Researcher: The target is the tyrosine recombinase XerC from Bacteroidota: MALKGQKTKSDYMEWDTMQTLILKLERDGEYKFAALIASGCFLGLRISDLLQLKWSDLIGQTSLTVKEKKTKKDRTLTINPQLVEIMERIYSVLEPNPEELIFVNRFGTKPISVQYVNSKLKELFTQYNIKGQYSSHFMRKTLGRRVWAMNEYSEQALIMLSYLFGHSSIQTTKTYLGIREQEISNLYLSV

The starting binder is a nanobody: EVQLVESGGGLVQPGRSLTLSCAASGSVGDRYLVGWYRQAPGKQRELVAAIYRTRTYYADSVKGRFTISRDNAKNSIYLQMNSLRPEDTALYYCARKDPGRRDFDYWGQGTQVTVSS

This is the structural model for those sequences.
């Protein structure tokens, strides 16, 4: 039974729900946020690094190396062909300068703010009847939870996710994905 | 390491045409983003035209007048500039971005185009 609003601490979206939302956003002409959710969920970048991407970083690419703002370290990402397909569709509609940022303010002068992303996501999720409270962090968590699920919820997947996310330990990753809280809840329920 | 050498610049009258060439010491094939930038005195460098795979891009100020092309056999990139205007006066650079890179790593020294009476 669905509750009147998801109030979970871990804000991730089910993968199929995310994919359906992207298609609905494209159908309705919300191309920039379709691109944001797609690239965020497939790449797992922190929002501050995601907002620095250019069209040419993704169009026709199989990999991307970025210098992360927080860590100052280079990180090489594999670009899933599904993401390339989504971005190519949107690129064909918008026909942008390939060297401009994907996510620019209305003046074209700088990336949109994290605050604006949070506000717009809340608006869109209400509009599309997406239950729960989500912030710009949901995309990276969505990838993590998908990878974990696709690898049979294994500890080995969590180890690999800790490397992917640059976490110092598997415990940091478990906390980040809300797995710790789920485990504790399950202890109470096991009696 | 790839070197890029531009040629074909010069002084021309408004309304005339020029063809810029960029000879590369390495590939300029479909997997590379290649383009022409220009920088007028006191202005920031701007992307004028780019080609990547089957896609082309042109800045609004040059659409319909400029055409970018490449010849993979000659490792060369071209910019055909027709109906030149005084505001096209600038130092023109060719550039190449490698697959998976965020920035253009290879730039030529530039060729000057001056459009005046």
């Amino acid at each position: 039974m669905a509750l009147k609003g998801q109030k979970t601490k871990s804000d991730y979206m089910e993968w199929d729900t995310m994919q359906t939302l992207i298609l609905k956003l494209e159908r309705d002409g919300e191309y920039k946020f379709a691109a944001l959710i797609a690239s965020g969920c497939f790449l797992g970048l922190r929002i501050s690094d995601l907002l620095q991407l250019k069209w040419s970083d993704l169009i026709g690419q199989t990999s991307l190396t970025v210098k992360e703002k927080k860590t100052k370290k280079d990180r090489t990402l594999t670009i899933n062909p599904q993401l390339v397909e989504i971005m190519e569709r949107i690129y064909s509609v918008l026909e942008p300068n390939p060297e401009e940022l994907i996510f620019v303010n209305r003046f074209g002068t700088k990336p949109i703010s994290v605050q604006y992303v949070n506000s717009k996501l809340k608006e869109l999720f209400t509009q599309y009847n997406i239950k729960g409270q989500y912030s710009s962090h949901f995309m990276r968590k969505t990838l993590g939870r998908r990878v974990w699920a696709m690898n049979e919820y294994s500890e080995q997947a969590l180890i690999m996710l800790s490397y992917l996310f640059g976490h110092s330990s598997i415990q940091t990753t478990k906390t980040y994905l809300g797995i710790r809280e789920q485990e504790i809840s399950n202890l109470y329920l096991s009696v | 390491e790839v070197q890029l050498v531009e040629s074909g610049g010069g002084l021309v009258q408004p309304g005339r045409s020029l063809t810029l060439s960029c000879a590369a010491s390495g590939s300029v094939g479909d997997r590379y983003l290649v383009g022409w930038y220009r920088q007028a005195p006191g202005k920031q460098r701007e992307l004028v035209a780019a080609i990547y795979r089957t896609r082309t891009y042109y800045a609004d100020s040059v659409k319909g007048r400029f055409t970018i092309s490449r010849d993979n056999a000659k490792n060369s990139i071209y910019l055909q500039m027709n109906s030149l205007r005084p505001e096209d006066t600038a130092l023109y650079y060719c550039a190449r971005k490698d697959p998976g890179r965020r920035d253009f790593d290879y730039w030529g020294q530039g060729t000057q185009v001056t459009v005046s009476s």

How does it sit, numbering each chain sequentially?

Modeller: All structures and outcomes here are computed, with no experimental check. In CDR2, binder Tyr52 lies against target Ile59 and Gly60, binder Arg55 pairs with target Glu88, and binder Tyr57 covers the target's Pro96–Pro98 loop. In CDR3, binder Lys97 and Arg102 form salt bridges with target Glu99 and Asp57, respectively. Each variant is compared with the parent, the best design so far, and only improvements carry forward.

Researcher: Does Y57W leave affinity intact?

Modeller: Predicted affinity actually increases, so this becomes the parent. Tryptophan covers the same target loop, exchanging tyrosine's hydrogen bond to Asn97 for one to the Pro96 backbone. Its broader ring probably suits the two prolines better.

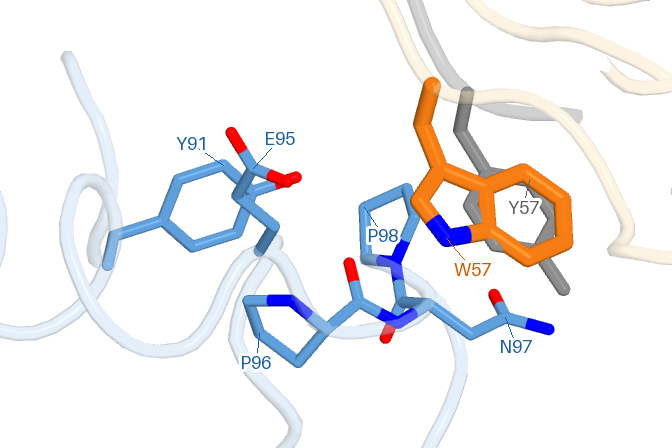
Y57W beside target Pro96, Asn97 and Pro98, with the old side chain gray, the new one orange and target residues blue. Each close-up shows one of several predicted models, with close polar atoms joined by dashes; the text follows the consensus of the predictions, so the two can differ.

Researcher: Is binding gained or reduced with A50D?

Modeller: Greatly reduced, in the prediction. Binder Ala50 only grazes target Pro98, and with aspartate no reliable pose emerges. Burying a charge beside that nonpolar ring may be costly.

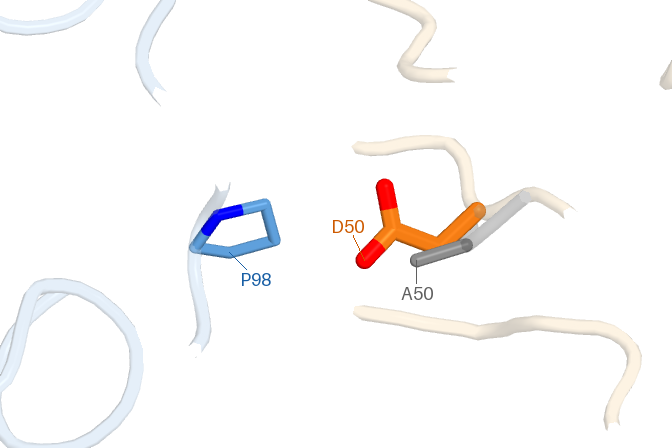
A50D beside target Pro98.

Researcher: If R55K were made, would binding suffer?

Modeller: No, it is expected to hold steady. Lysine keeps the contacts with target Tyr91 and Ser92 but touches Glu88 without a salt bridge, suggesting that arginine's bridge adds little.

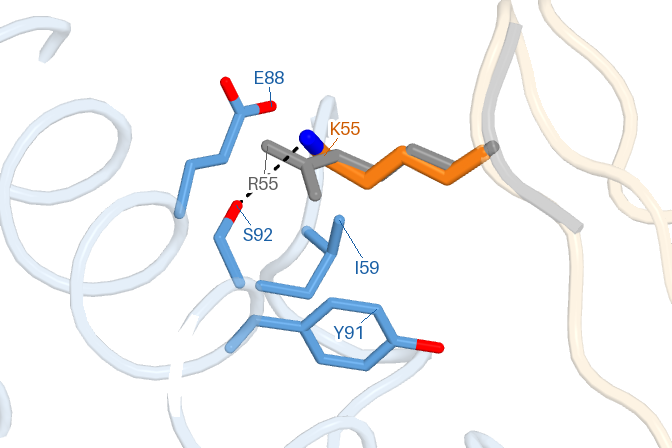
R55K near target Glu88, Tyr91 and Ser92.

Researcher: Imagine the parent with only L33V changed. How would affinity compare?

Modeller: It is computed to be much lower. Binder Leu33 rests on target Pro98, whereas the valine variant cannot be placed with confidence. The shorter side chain may fail to reach the proline.

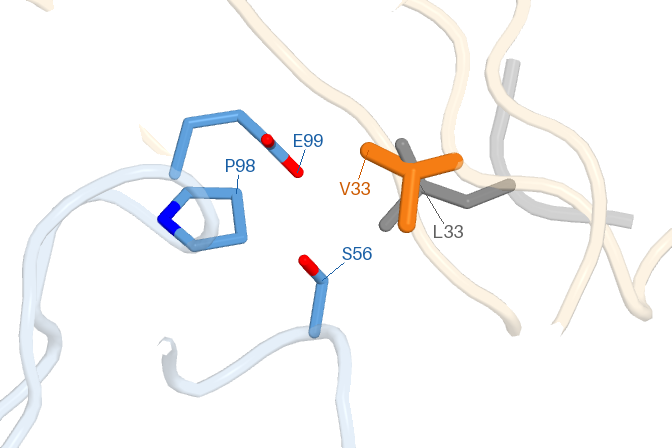
L33V near target Ser56, Pro98 and Glu99.

Researcher: Is the W57R variant going to bind worse?

Modeller: Yes, far worse by prediction, with no dependable pose. A flexible, charged side chain is probably a poor substitute for a broad ring over target Pro96 and Pro98.

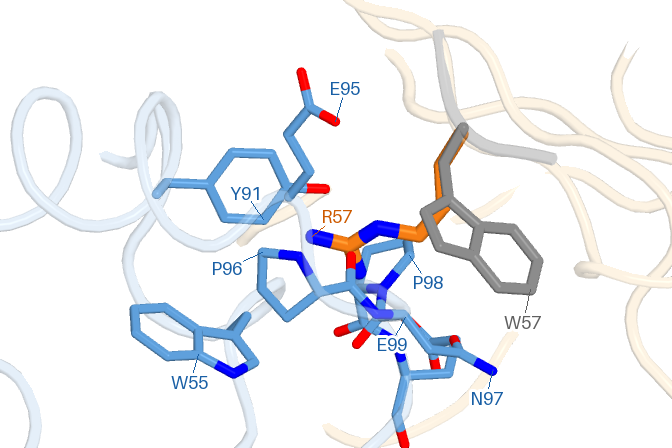
W57R at the target loop from Glu95 to Glu99.

Researcher: Does K97Y bind more tightly or more loosely than the parent?

Modeller: Much more loosely, as modelled. Despite the nearby positive charge of target Lys54, binder Lys97 hydrogen-bonds to target Ser56 and pairs with target Glu99. Tyrosine leaves the pose uncertain, perhaps through lost charge or added bulk.

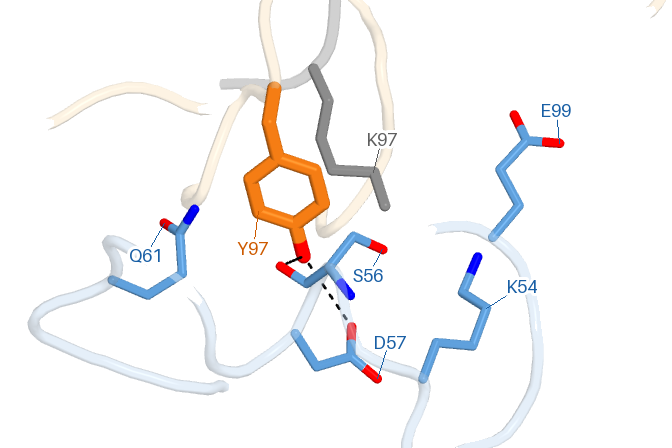
K97Y near target Lys54, Ser56 and Glu99.

Researcher: Does R102S leave affinity intact?

Modeller: No, predicted affinity drops sharply. The arginine forms a salt bridge with target Asp57, lies against Leu64 and hydrogen-bonds to the Gln52 backbone. Serine gives no convincing pose, presumably because it lacks both reach and charge.

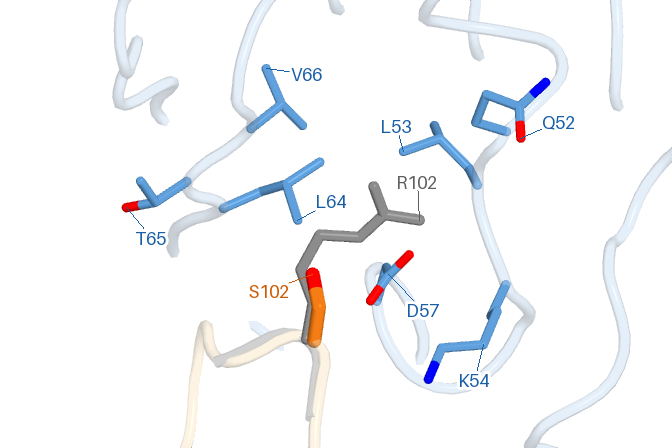
R102S near target Gln52, Asp57 and Leu64.

Researcher: Is binding gained or reduced with R55S?

Modeller: The prediction is a large gain, making this the parent. Serine stays against target Tyr91 while giving up the bonds to Glu88 and Ser92. Binder Tyr52 now hydrogen-bonds to target Glu88, and binder Leu33 and Ala50 settle against target Ser56 and Pro98, respectively. Binder Lys97 loses its salt bridge, and binder Arg102 its contact with target Leu64. A small residue may let CDR2 seat well enough to outweigh those losses.

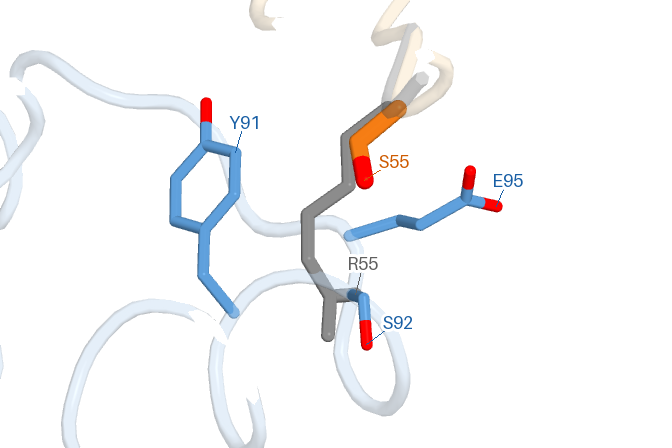
R55S near target Tyr91, Ser92 and Glu95.

Researcher: Would binding suffer with P99E?

Modeller: No, it is predicted to improve, and the replacement is kept. Proline only brushes target Gln61 and Thr62. Glutamate lies against both, hydrogen-bonding to target Thr62 and to the backbones of Thr62 and Ser63. Binder Gly100 and Arg102 also gain contacts with target Thr65, so CDR3 seems to fit this strand more closely, although binder Asp98 loses a backbone bond to target Gln61.

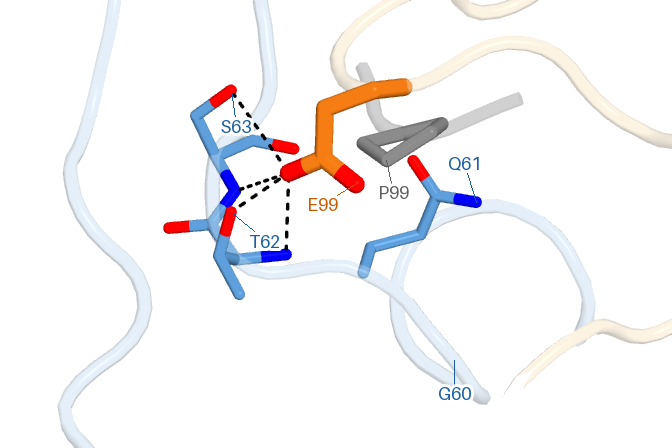
P99E beside target Gln61, Thr62 and Ser63.

Researcher: Suppose only L33A is changed. How does affinity compare?

Modeller: Modelled affinity is far lower. Leucine spans target Ser56 and Pro98, while alanine makes no lasting contact. The pose shifts, and binder Tyr37 and Leu47 lose target Glu99, suggesting that leucine helps position its neighbours.

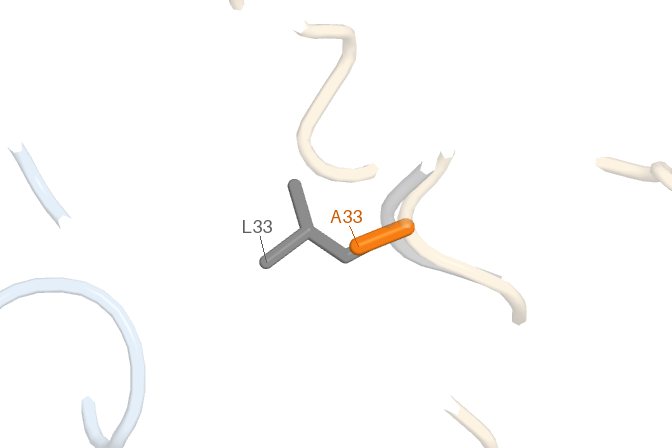
L33A, with no target residue near enough to be drawn.

Researcher: Is S55H going to bind worse?

Modeller: Yes, worse in the prediction. Serine nestles against target Tyr91 and Glu95, whereas histidine touches Ser92 instead. Binder Thr56 loses its backbone hydrogen bond to target Glu95, perhaps because the ring holds CDR2 away.

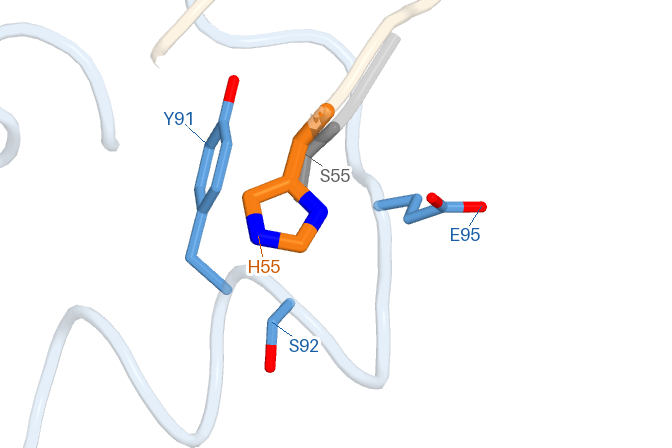
S55H near target Tyr91, Ser92 and Glu95.

Researcher: Does R102Y bind more tightly or more loosely?

Modeller: Far more loosely, by computation. The binder adopts a different pose, with tyrosine against target Gln19, away from arginine's site around target Asp57. Bulk alone apparently cannot replace arginine's charge and hydrogen bonding.

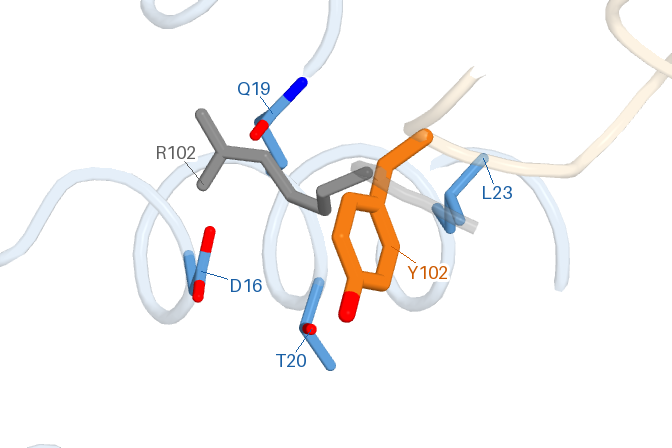
R102Y with target Asp16, Gln19, Thr20 and Leu23.

Researcher: Does affinity stay intact with W57S?

Modeller: No, computed affinity falls steeply, and no trustworthy pose remains. Serine probably offers too little surface to replace tryptophan across target Pro96, Asn97 and Pro98.

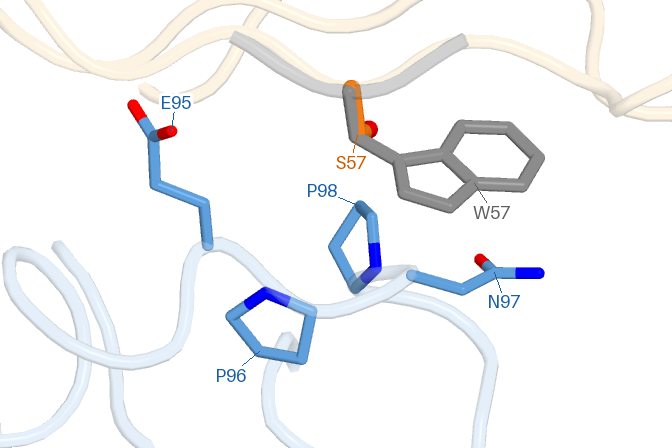
W57S at the target loop from Glu95 to Pro98.

Researcher: Is binding gained or reduced with R53K?

Modeller: Neither; predicted binding is about the same, so the parent stays. Both side chains form a salt bridge with target Glu88, suggesting that either positive residue serves, despite some rearranged CDR3 contacts.

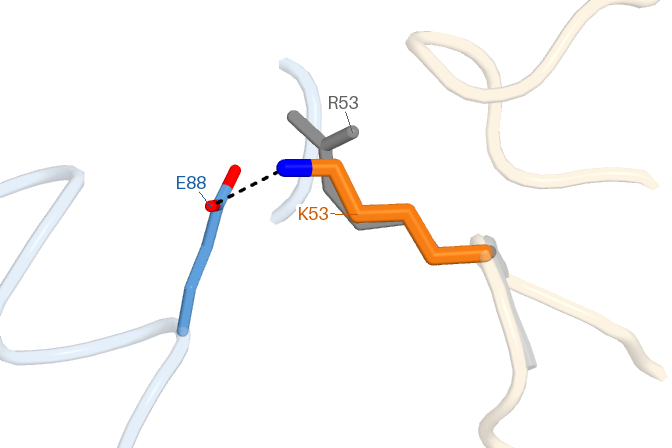
R53K beside target Glu88.

Researcher: If L33Y were made, would binding suffer?

Modeller: Yes, it is expected to suffer badly. Tyrosine retains the contacts with target Ser56 and Pro98 and adds a hydrogen bond to target Glu99. However, binder Tyr37 and Leu47 lose that glutamate, and binder Thr56 loses target Glu95. The larger ring may displace more useful contacts than it supplies.

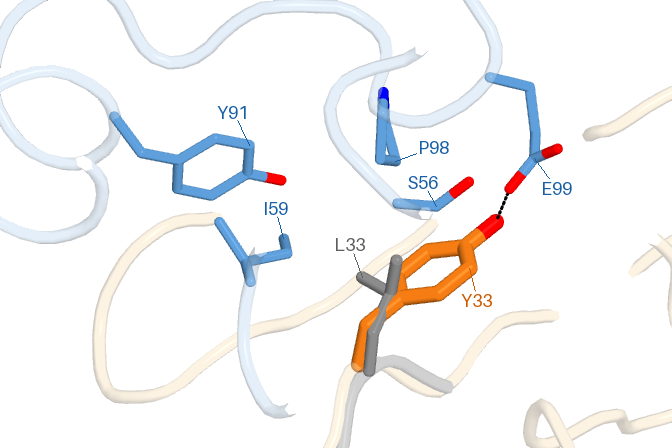
L33Y near target Ser56, Pro98 and Glu99.

Researcher: Imagine the parent differing only by W57Y. How would affinity compare?

Modeller: Much lower, as predicted. Tryptophan's packing on the target's Pro96–Pro98 loop gives way to an uncertain pose. Tyrosine did occupy this site in the starting design, and the contacts do not explain why it fares so poorly here.

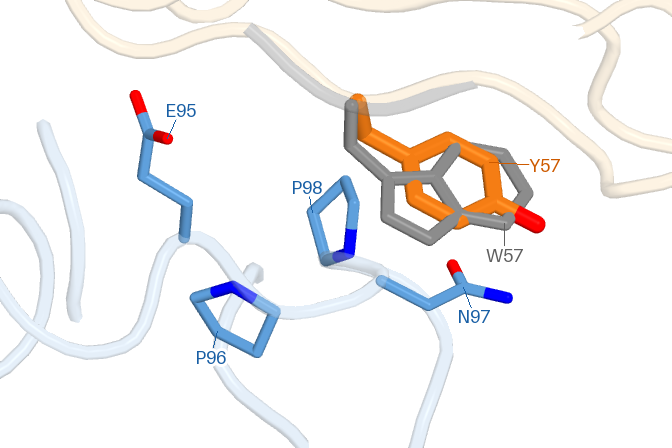
W57Y at the target loop from Glu95 to Pro98.

Researcher: Is S55R going to bind worse?

Modeller: Yes, predicted binding is far worse. Arginine regains its salt bridge to target Glu88, as does binder Lys97 to target Glu99, but contacts with target Glu95 and Thr65 are lost. Close fit again seems to matter more than additional charge pairs.

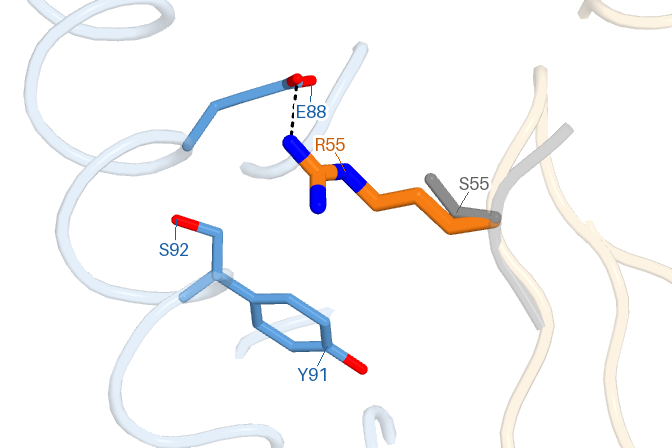
S55R near target Glu88, Tyr91 and Ser92.

Researcher: Does T56H bind more tightly or more loosely?

Modeller: Neither; it is modelled to bind about as well, so threonine stays. Both residues hydrogen-bond to target Glu95 through their backbone, which may explain the tolerance. Binder Arg102 loses its packing against target Asp57 without evident cost.

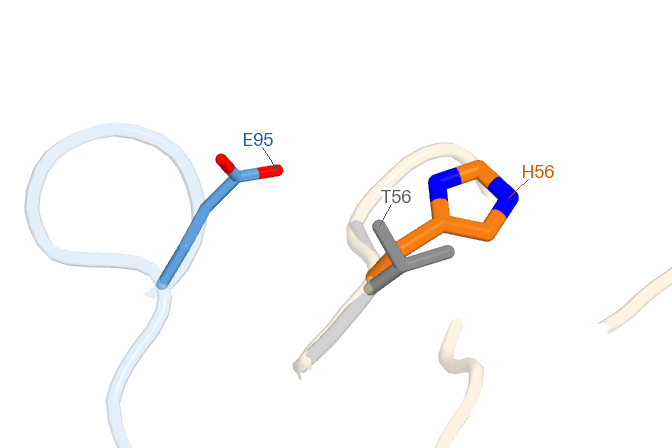
T56H beside target Glu95.

Researcher: Which design comes out best overall?

Modeller: The one carrying Y57W, R55S and P99E, with a confidently modelled interface and far better predicted binding than the start: EVQLVESGGGLVQPGRSLTLSCAASGSVGDRYLVGWYRQAPGKQRELVAAIYRTSTWYADSVKGRFTISRDNAKNSIYLQMNSLRPEDTALYYCARKDEGRRDFDYWGQGTQVTVSS

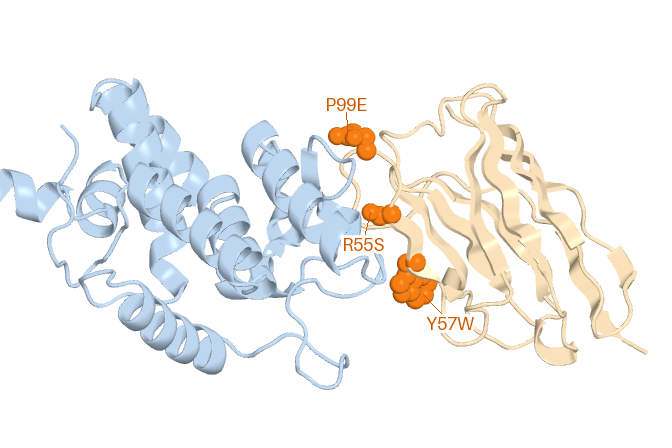
The final complex, with the target pale blue, the binder pale orange and the side chains changed by Y57W, R55S and P99E as orange spheres.

Researcher: What does this target want from a binder?

Modeller: The predictions favor closely fitted nonpolar side chains around target Pro98: a broad tryptophan at binder position 57, leucine at 33 and a small alanine at 50. In CDR3, they favor binder Lys97 beside target Ser56, binder Glu99 hydrogen-bonding to target Thr62 and Ser63, and binder Arg102 pairing with target Asp57. Against the target helix, binder position 55 does best with a small serine, while 53 can offer arginine or lysine to target Glu88. Binder position 56 bonds through its backbone and accepts threonine or histidine.

On the binder, they argue against shrinking or enlarging Leu33, putting aspartate at 50, adding bulk at 55, and giving up Trp57, Lys97 or Arg102. An extra salt bridge or hydrogen bond appears to be a poor trade when it disturbs the surrounding fit.